# Side-chain replacements in a minibinder against ADP-ribosylation/crystallin J1

The surface covered by the binder on ADP-ribosylation/crystallin J1, a protein from Pseudomonadota, was rich in aromatic side chains. It included a loop bearing adjacent tyrosine and tryptophan residues, nonpolar patches on several helices, and strands presenting histidine, glutamate and another tryptophan. The starting design was a 77-residue minibinder that met this surface with all three of its helices.

Target sequence: MYLYRPVGLFEYRLIESANFQAFPPRLYWQPIFYPVLNQKYAEKIALDWNTKDQASGYIGYVTRFELSDEYLAQFEIHTVGDDFCQEMWIPAERLDEFNQQILGKIEVVNIFKGGGFTENAELPEIFKTSPDGSKEY

Starting binder sequence: QSPKEQLLEIARKQRREADKLKKRQKKKLASISNKAVKKVLEQKFETFLKAAEEFVDLEDKGEDSDEAFEKFHLSLP

Predicted starting complex, target first:
């Protein structure tokens, strides 16, 4: 089954640094990871939120990724608002396991730029690379 | 229990623990040397806390909370 997630610039850079194989850990105050079930809903969030959000860099990347139906059957689907606004709630503590079940790579399928976005903005250096190749903030 | 009710429970817990969350955030940010990363994390945390406070406040007053709920919901991802 395909799932989707709109991300801002910061999370995009973390996905890129993971070679498009994993989403970054949730912040300690974020108890839920929210993939959505269709591209239309992910695009709505990108346009309504990420393109207007300073912490997102006024840009929304719509990502698409695949997991098996068998693995995903354990998670509940919630409708939040309109009927197409379907999302799956993944506990933050299970995200590392969830990432390991992603089939192939996370793909960018659309990009939305808001009025505050600058084409030549330097992408901030997000990580320190330790001598063993590990990355940290 | 509806998604709004479940998220309200989360928002209420986070508001009750706001001082603890602020202290932990301050300690976390002090360990980060990259100024651009620190600024992004400060902005995300501030957006989250303000949305949680507004959502809980409007619910406690019995006032229309739909906009505050939407902001809180979108601040969690």
């Amino acid at each position: 089954m395909y799932l989707y997630r709109p991300v801002g610039l910061f999370e995009y850079r973390l996905i890129e640094s993971a070679n498009f194989q994993a989403f970054p850990p949730r912040l300690y105050w974020q108890p839920i990871f929210y993939p959505v079930l269709n591209q239309k809903y992910a695009e709505k969030i990108a346009l309504d939120w990420n393109t207007k959000d300073q912490a997102s860099g006024y840009i929304g990347y719509v990502t698409r990724f695949e997991l098996s139906d068998e693995y995903l059957a354990q998670f509940e689907i919630h409708t939040v608002g309109d009927d197409f606004c379907q999302e799956m709630w993944i506990p933050a503590e299970r995200l590392d396991e969830f990432n390991q079940q992603i089939l192939g790579k996370i793909e960018v399928v659309n990009i939305f730029k808001g009025g505050g976005f600058t084409e030549n903005a330097e992408l901030p250096e997000i990580f320190k690379t330790s001598p063993d190749g590990s990355k940290e903030y | 229990q509806s998604p709004k009710e479940q998220l309200l429970e989360i928002a209420r817990k986070q508001r009750r623990e706001a001082d603890k969350l602020k202290k932990r955030q301050k300690k976390k940010l002090a360990s980060i040397s990259n100024k651009a990363v620190k600024k992004v994390l400060e902005q995300k945390f501030e957006t989250f806390l303000k949305a949680a406070e507004e959502f809980v406040d409007l619910e406690d007053k019995g006032e229309d909370s739909d906009e505050a709920f939407e902001k809180f919901h979108l601040s969690l991802p």

All structures and binding changes described here were predicted by computation, and none was measured. Each design was made from the best one up to that point, called the template, and compared with it. Replacements always refer to binder residues.

## 1. p.Phe45Trp + p.Leu74Val

Phe45, in the binder's second helix, rested against target Trp29, while Leu74, in its third helix, touched target Ile45 and Trp49. Replacing both left the design a much weaker binder in the prediction.

The new tryptophan still met target Trp29, but the valine reached only Trp49. The larger ring may have fitted poorly, or the β-branched valine may have strained its helix; the two effects were not separated.

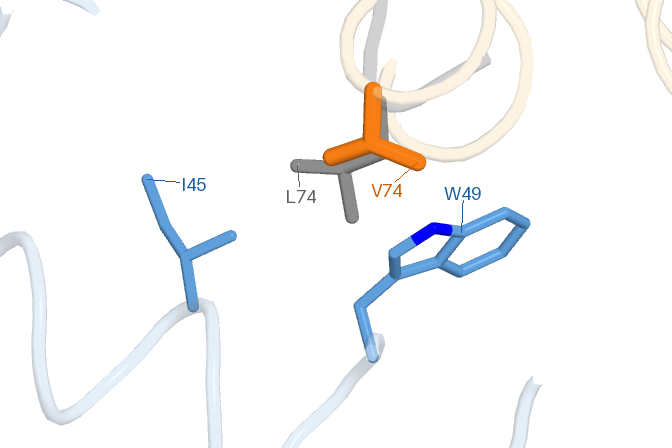
The p.Leu74Val replacement, with the old side chain in gray, the new one in orange, and target Ile45 and Trp49 in blue. The close-ups each come from a single predicted structure, whose polar contacts are dashed; the description keeps to bonds found in a majority of the models.

## 2. p.Gln25Tyr

Binder Gln25, in the first helix, formed a hydrogen bond through its backbone to target Tyr28. Relative to the template, p.Gln25Tyr greatly weakened the predicted association with the target.

The tyrosine kept that bond and lay against target Tyr28 and Trp29, so the contacts did not explain the loss. One possibility is that its hydroxyl, held at the tip of a rigid ring, was poorly accommodated.

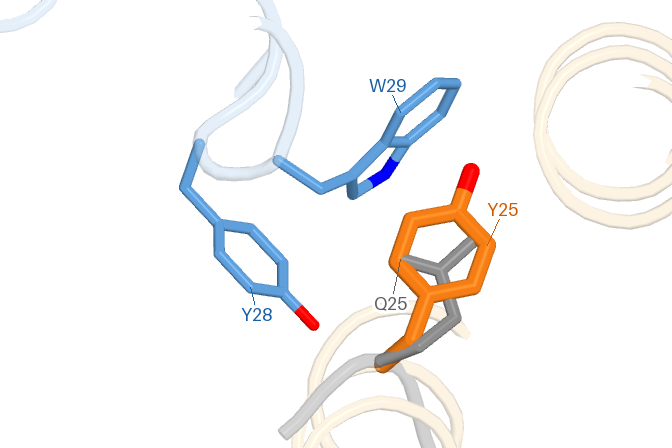
The p.Gln25Tyr replacement beside target Tyr28 and Trp29.

## 3. p.Leu74Asn

Binder Leu74, in contact with target Ile45 and Trp49, was exchanged for asparagine, a polar residue of similar size. Taken alone, the p.Leu74Asn variant was predicted to bind more tightly than the template, and it became the new template.

Asparagine stayed against target Trp49 but gave up Ile45. An amide may have suited a partly exposed site beside an indole ring, although no new contact accounted for the gain.

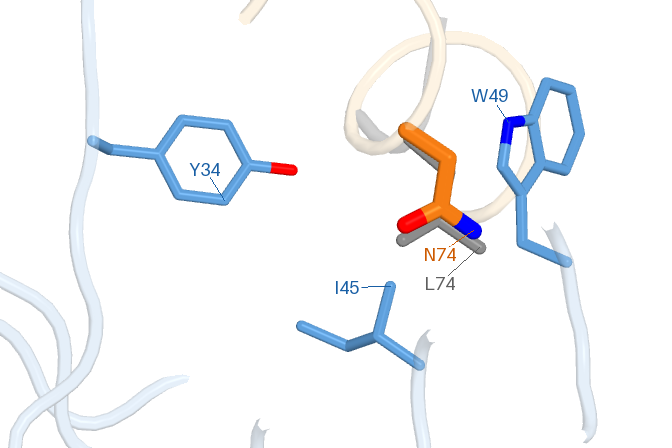
The p.Leu74Asn replacement with target Tyr34, Ile45 and Trp49.

## 4. p.Gln43Phe + p.Ser75Val

In the template, binder Gln43 in the second helix lay against target Gln54 and Ala55, and binder Ser75 in the third grazed target Gln30 and Trp49. The double variant lost much of its computed affinity.

The binder could not be placed reliably on the target, so no new contacts could be assigned. Both replacements traded a polar side chain for a bulkier nonpolar one, and either could have been responsible.

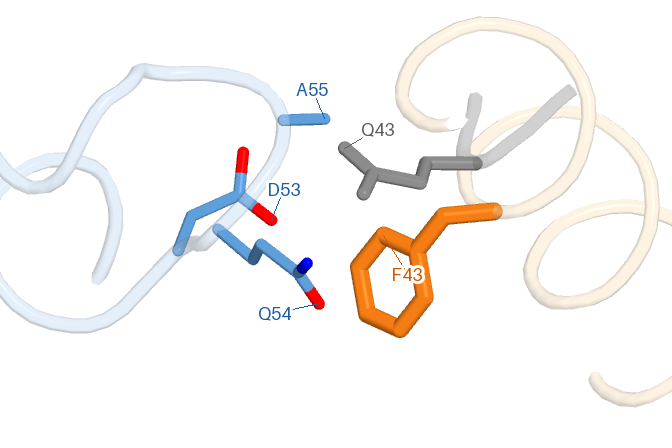
The p.Gln43Phe replacement with target Asp53, Gln54 and Ala55.

## 5. p.Pro77Phe

The binder's C-terminal residue, Pro77, touched target Tyr34 and made backbone hydrogen bonds to target Arg5 and Arg26. The p.Pro77Phe change increased the binder's predicted affinity and was carried forward together with Asn74.

Phenylalanine preserved both bonds and settled among target Pro6, Tyr34, Val36 and Ile45. The backbone of binder Leu76 gained a hydrogen bond to target Arg26, while binder His73 lost its packing against target Tyr34 and Glu87. The ring probably filled a nonpolar hollow that proline was too small to occupy, outweighing those losses.

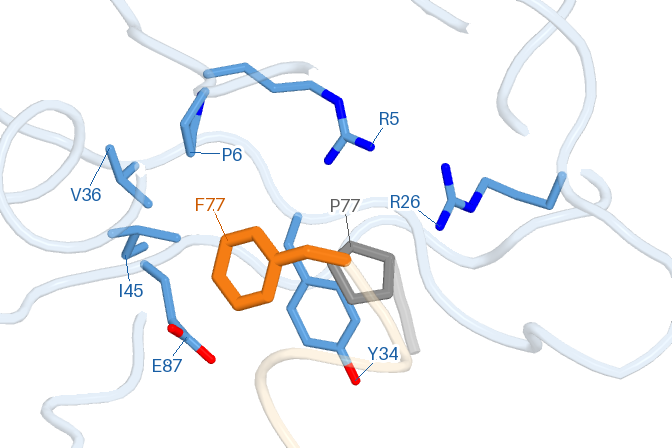
The p.Pro77Phe replacement among target Arg5, Pro6, Arg26, Tyr34, Val36 and Ile45.

## 6. p.Ser33Lys

Ser33, in the loop joining the binder's first two helices, was hydrogen-bonded to target Lys128. As modelled, p.Ser33Lys left the design about as good a binder as the template, and it was not retained.

The lysine lost the bond and only brushed target Tyr137. That bond was presumably worth little, as is common where water competes for exposed polar groups.

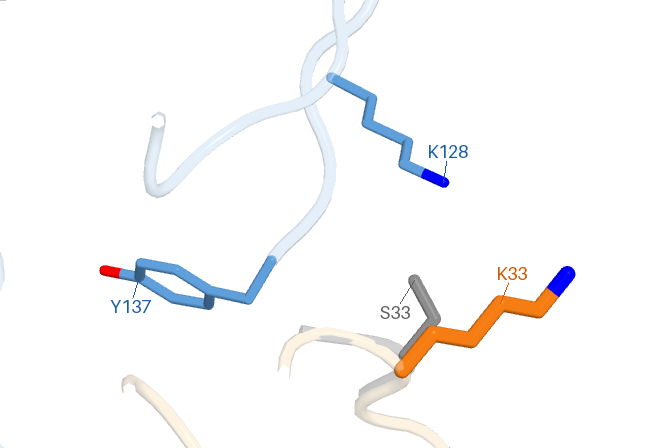
The p.Ser33Lys replacement near target Lys128 and Tyr137.

## 7. p.Leu7Met

Binder Leu7, early in the first helix, leaned on Trp89 in a target strand. Relative to the template, p.Leu7Met did not appreciably alter the computed association, and leucine was kept.

Methionine covered the same tryptophan, and binder Leu76 picked up a contact with target Gln30. The two similarly sized nonpolar side chains appeared interchangeable against the indole ring.

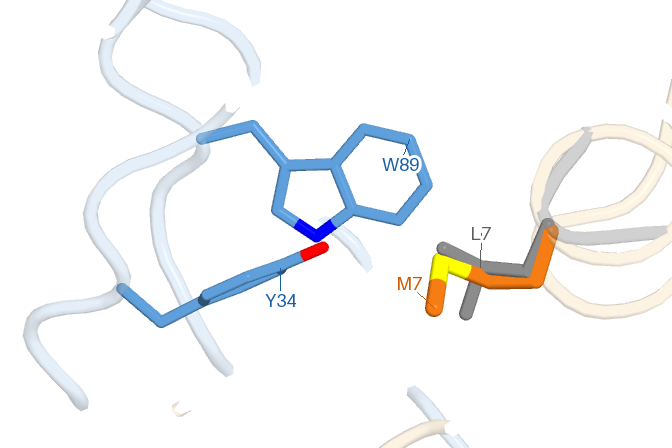
The p.Leu7Met replacement with target Tyr34 and Trp89.

## 8. p.Ser75Thr

Binder Ser75 made only glancing contact with target Gln30 and Trp49. The p.Ser75Thr variant was expected to bind about as tightly as the template, which therefore stayed in place.

Threonine pressed against target Trp49 and formed a backbone hydrogen bond to target Gln30, while binder Leu76 reached target Tyr34. These additions brought no net benefit, perhaps because threonine is not well suited to a helix.

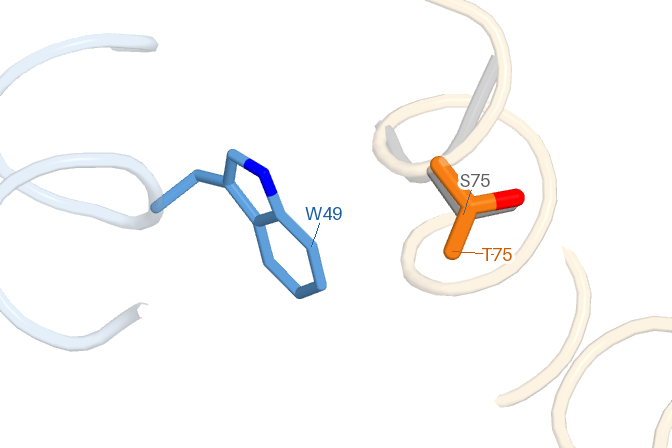
The p.Ser75Thr replacement beside target Trp49.

## 9. p.Arg24Met

Arg24, in the binder's first helix, lay along target Tyr28. The p.Arg24Met variant essentially kept its predicted affinity and was not adopted.

Methionine made the same contact without a positive charge. This suggested that the tyrosine needed little more than the aliphatic part of the arginine side chain.

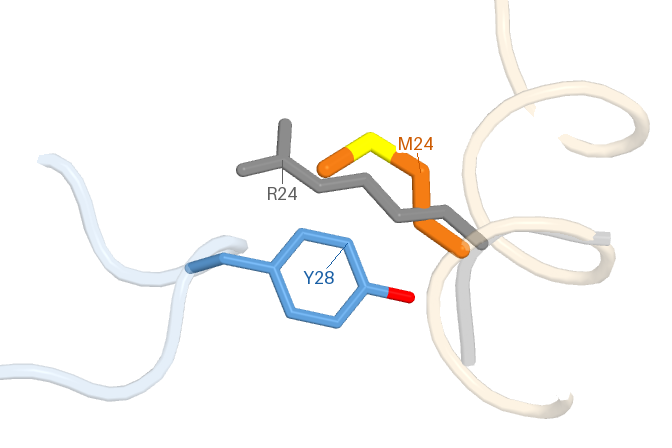
The p.Arg24Met replacement beside target Tyr28.

## 10. p.Ile32Arg + p.Asn74Asp

The binder's loop residue Ile32 rested on target Tyr137, and its Asn74 on target Trp49. Together, the two changes decreased the modelled affinity for the target.

Arginine scarcely reached target Tyr137, whereas aspartate remained against Trp49. Binder His73 and Ser75 gained packing against target Glu87 and Trp49, respectively, but binder Leu41 parted from target Phe10, and binder Glu70 lost a salt bridge to target Lys44. Poorer nonpolar packing or a charge beside the tryptophan could have been costly, but neither replacement was tested alone.

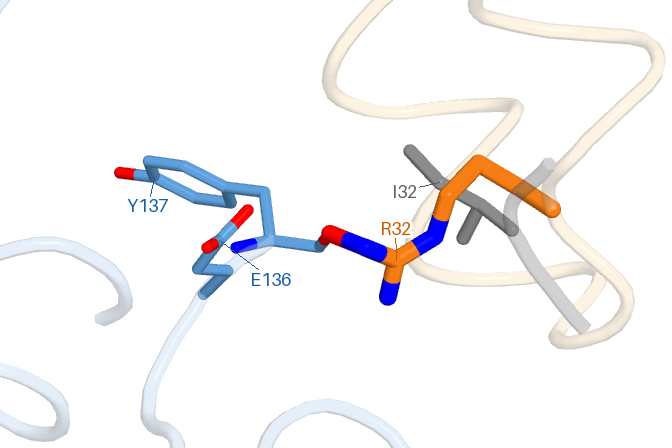
The p.Ile32Arg replacement near target Glu136 and Tyr137.

## 11. p.Arg24Glu

Binder Arg24, which flanked target Tyr28, was here given the opposite charge. In the prediction, p.Arg24Glu left the design a roughly equally good binder, and arginine was retained.

Glutamate also lay against target Tyr28. With positive, neutral and negative side chains behaving alike, charge seemed unimportant at this position.

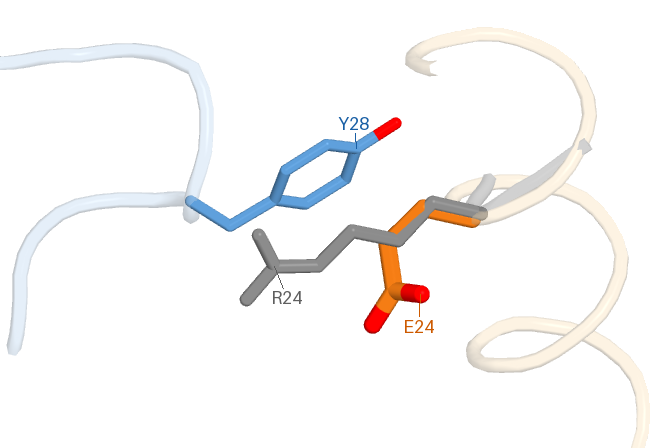
The p.Arg24Glu replacement next to target Tyr28.

## 12. p.Leu41Ala

Binder Leu41, in the second helix, contacted both Phe10 and Leu27 of the target. Relative to the template, p.Leu41Ala sharply weakened the predicted association.

Alanine held no stable contact with the target, and a new contact between binder Leu76 and target Tyr34 did not compensate. Shortening the side chain to a methyl group probably left a gap between nonpolar surfaces.

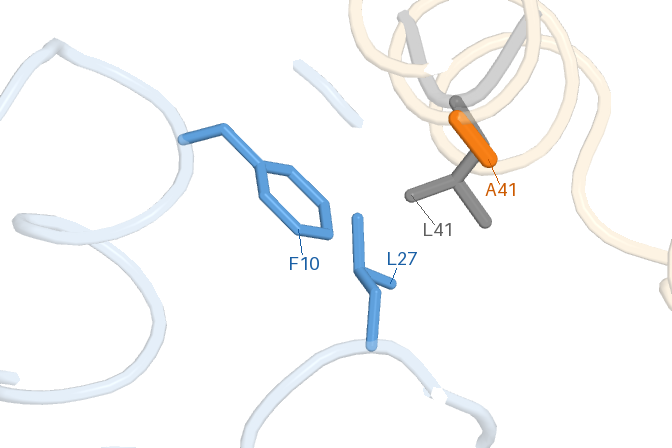
The p.Leu41Ala replacement with target Phe10 and Leu27.

## 13. p.Lys71His

Lys71, in the binder's third helix, only skimmed target Trp49. Taken alone, the p.Lys71His variant was computed to bind about as tightly as the template and was not carried forward.

Histidine made fuller contact with that tryptophan, and binder Leu76 met target Gln30. As with threonine at binder position 75, extra packing around target Trp49 appeared to add little.

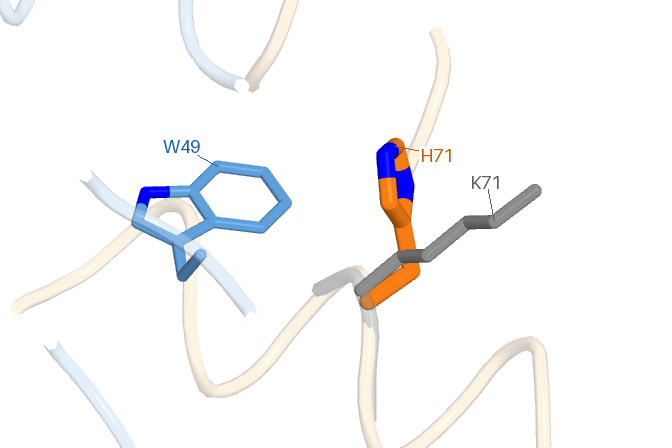
The p.Lys71His replacement beside target Trp49.

## 14. p.Pro3His

Binder Pro3, at the start of the first helix, nestled against target His78, Val80 and Trp89. The p.Pro3His variant lost predicted affinity.

Histidine touched the same residues, but binder Ile10 lost its contact with target Pro31. Proline is compact and well suited to the first turn of a helix, so the larger, more polar histidine may have shifted this helix on the target.

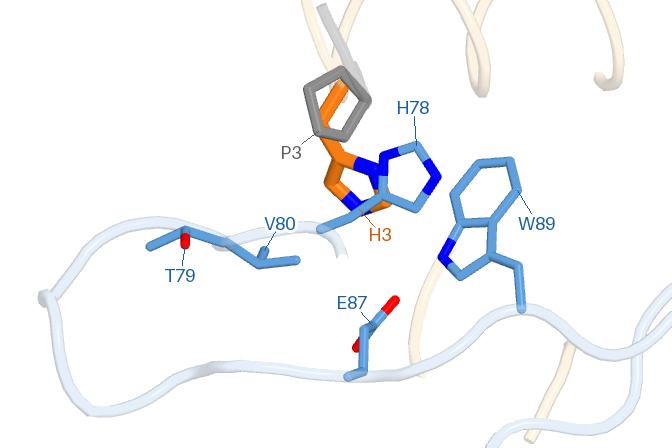
The p.Pro3His replacement among target His78, Val80 and Trp89.

## 15. p.Ser33Trp

Binder Ser33, the loop residue hydrogen-bonded to target Lys128, was replaced with tryptophan. The change did not noticeably alter the binder's computed affinity, and serine was kept.

Tryptophan spread across target Lys128, Thr129, Ser130, Pro131 and Tyr137 and hydrogen-bonded to the backbone of that tyrosine. Binder Leu76 also reached target Tyr34. The target's C-terminal stretch may be mobile, in which case the cost of ordering it could have cancelled the added contacts.

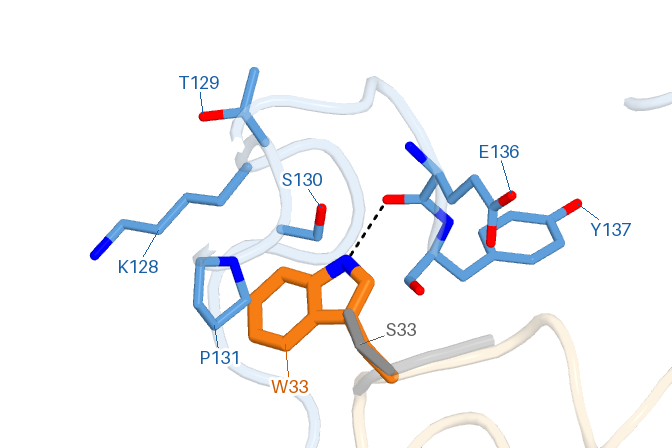
The p.Ser33Trp replacement with target Lys128, Thr129, Ser130, Pro131 and Tyr137.

## 16. p.Gln25Phe + p.Asn74Leu

In this template, binder Gln25 lay against target Tyr28 and Trp29, with its backbone hydrogen-bonded to the former, and binder Asn74 touched target Trp49. The two replacements left the design a stronger predicted binder, and it became the template.

Phenylalanine kept the glutamine's contacts, and the restored leucine regained target Ile45 alongside Trp49. Binder Gln43 gained a hydrogen bond to the backbone of target Ala55, and binder His73 and Leu76 met target Tyr34 and Gln30, respectively. Binder Leu41 lost contact with target Phe10.

A phenyl ring plausibly suited the aromatic loop, and the contrast with p.Gln25Tyr hinted that the hydroxyl had been the liability. However, the templates differed and p.Gln25Phe was never tested alone, so the gain belonged to the pair, even though asparagine had earlier outperformed leucine at binder position 74.

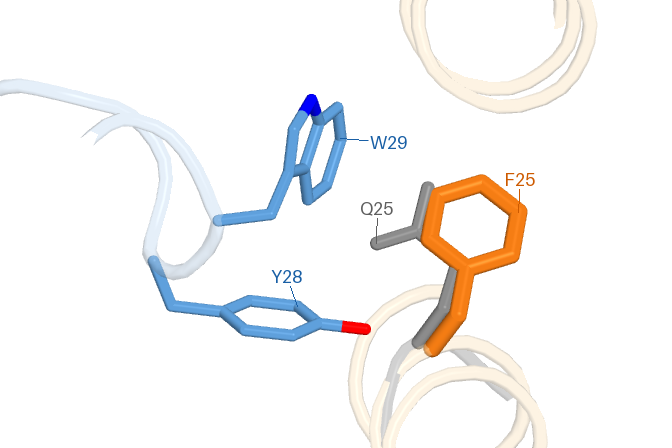
The p.Gln25Phe replacement beside target Tyr28 and Trp29.

## 17. p.Phe45His + p.His73Ile

Binder Phe45 rested on target Trp29, while binder His73, in the third helix, touched target Tyr34 and Val80 and hydrogen-bonded to target Glu87. Relative to the template, the two replacements greatly weakened the modelled association.

Binder His45 stayed on target Trp29 and hydrogen-bonded to target Tyr28, whereas binder Ile73 retained only target Val80. Target Tyr28 lost its bond to binder Phe25 and its contact with binder Lys28, and binder Pro3 separated from target Val80. A more polar ring may have disturbed the aromatic cluster, and isoleucine could not bond to the glutamate, but the share of each remained unknown.

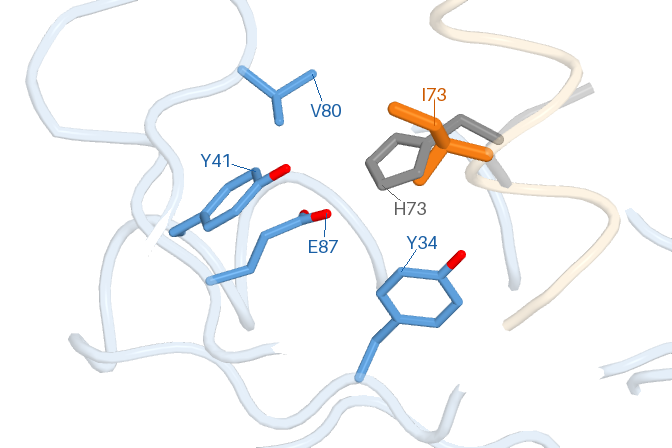
The p.His73Ile replacement with target Tyr34, Tyr41, Val80 and Glu87.

## The resulting binder and the target's preferences

Design 16 was the best overall and was predicted to bind far better than the starting design, with a confidently modelled interface. Because position 74 had returned to leucine, it differed from the start only by p.Gln25Phe + p.Pro77Phe.

Final binder sequence: QSPKEQLLEIARKQRREADKLKKRFKKKLASISNKAVKKVLEQKFETFLKAAEEFVDLEDKGEDSDEAFEKFHLSLF

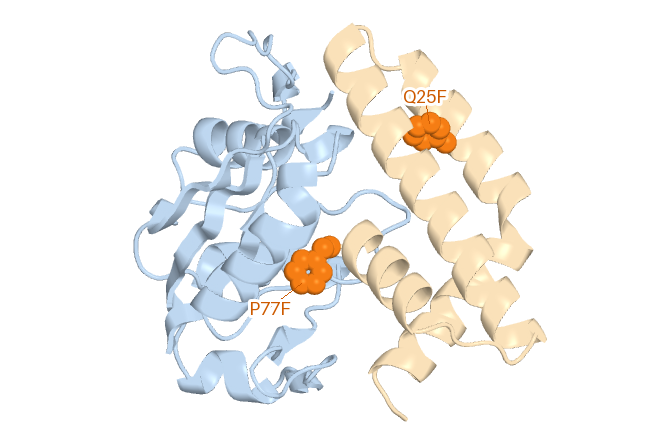
The whole final complex, with the target in pale blue, the binder in pale orange, and the side chains introduced by p.Gln25Phe + p.Pro77Phe as orange spheres.

The predictions favored nonpolar side chains matched in size to the target's hydrophobic patches. Single replacements gave the clearest support to phenylalanine at binder position 77, among target Pro6, Tyr34, Val36 and Ile45; to leucine at 41, against target Leu27; and to compact proline at 3, against target His78, Val80 and Trp89. Paired replacements supported binder Phe25 and Phe45 around the target's Tyr28–Trp29 loop, and binder His73 as a hydrogen-bonding partner for target Glu87. Binder position 74, facing target Trp49, appeared to depend on context: asparagine was preferred in the starting design, but leucine accompanied Phe25 in the best one.

Binder positions 7, 24, 33, 71 and 75 tolerated the single replacements tried, and added contact with target Trp49 or the target's C-terminal stretch brought no clear predicted gain. The predictions disfavored alanine at binder position 41, tyrosine at 25 and histidine at 3. They also disfavored the binder combinations Trp45 with Val74, Phe43 with Val75, Arg32 with Asp74, and His45 with Ile73.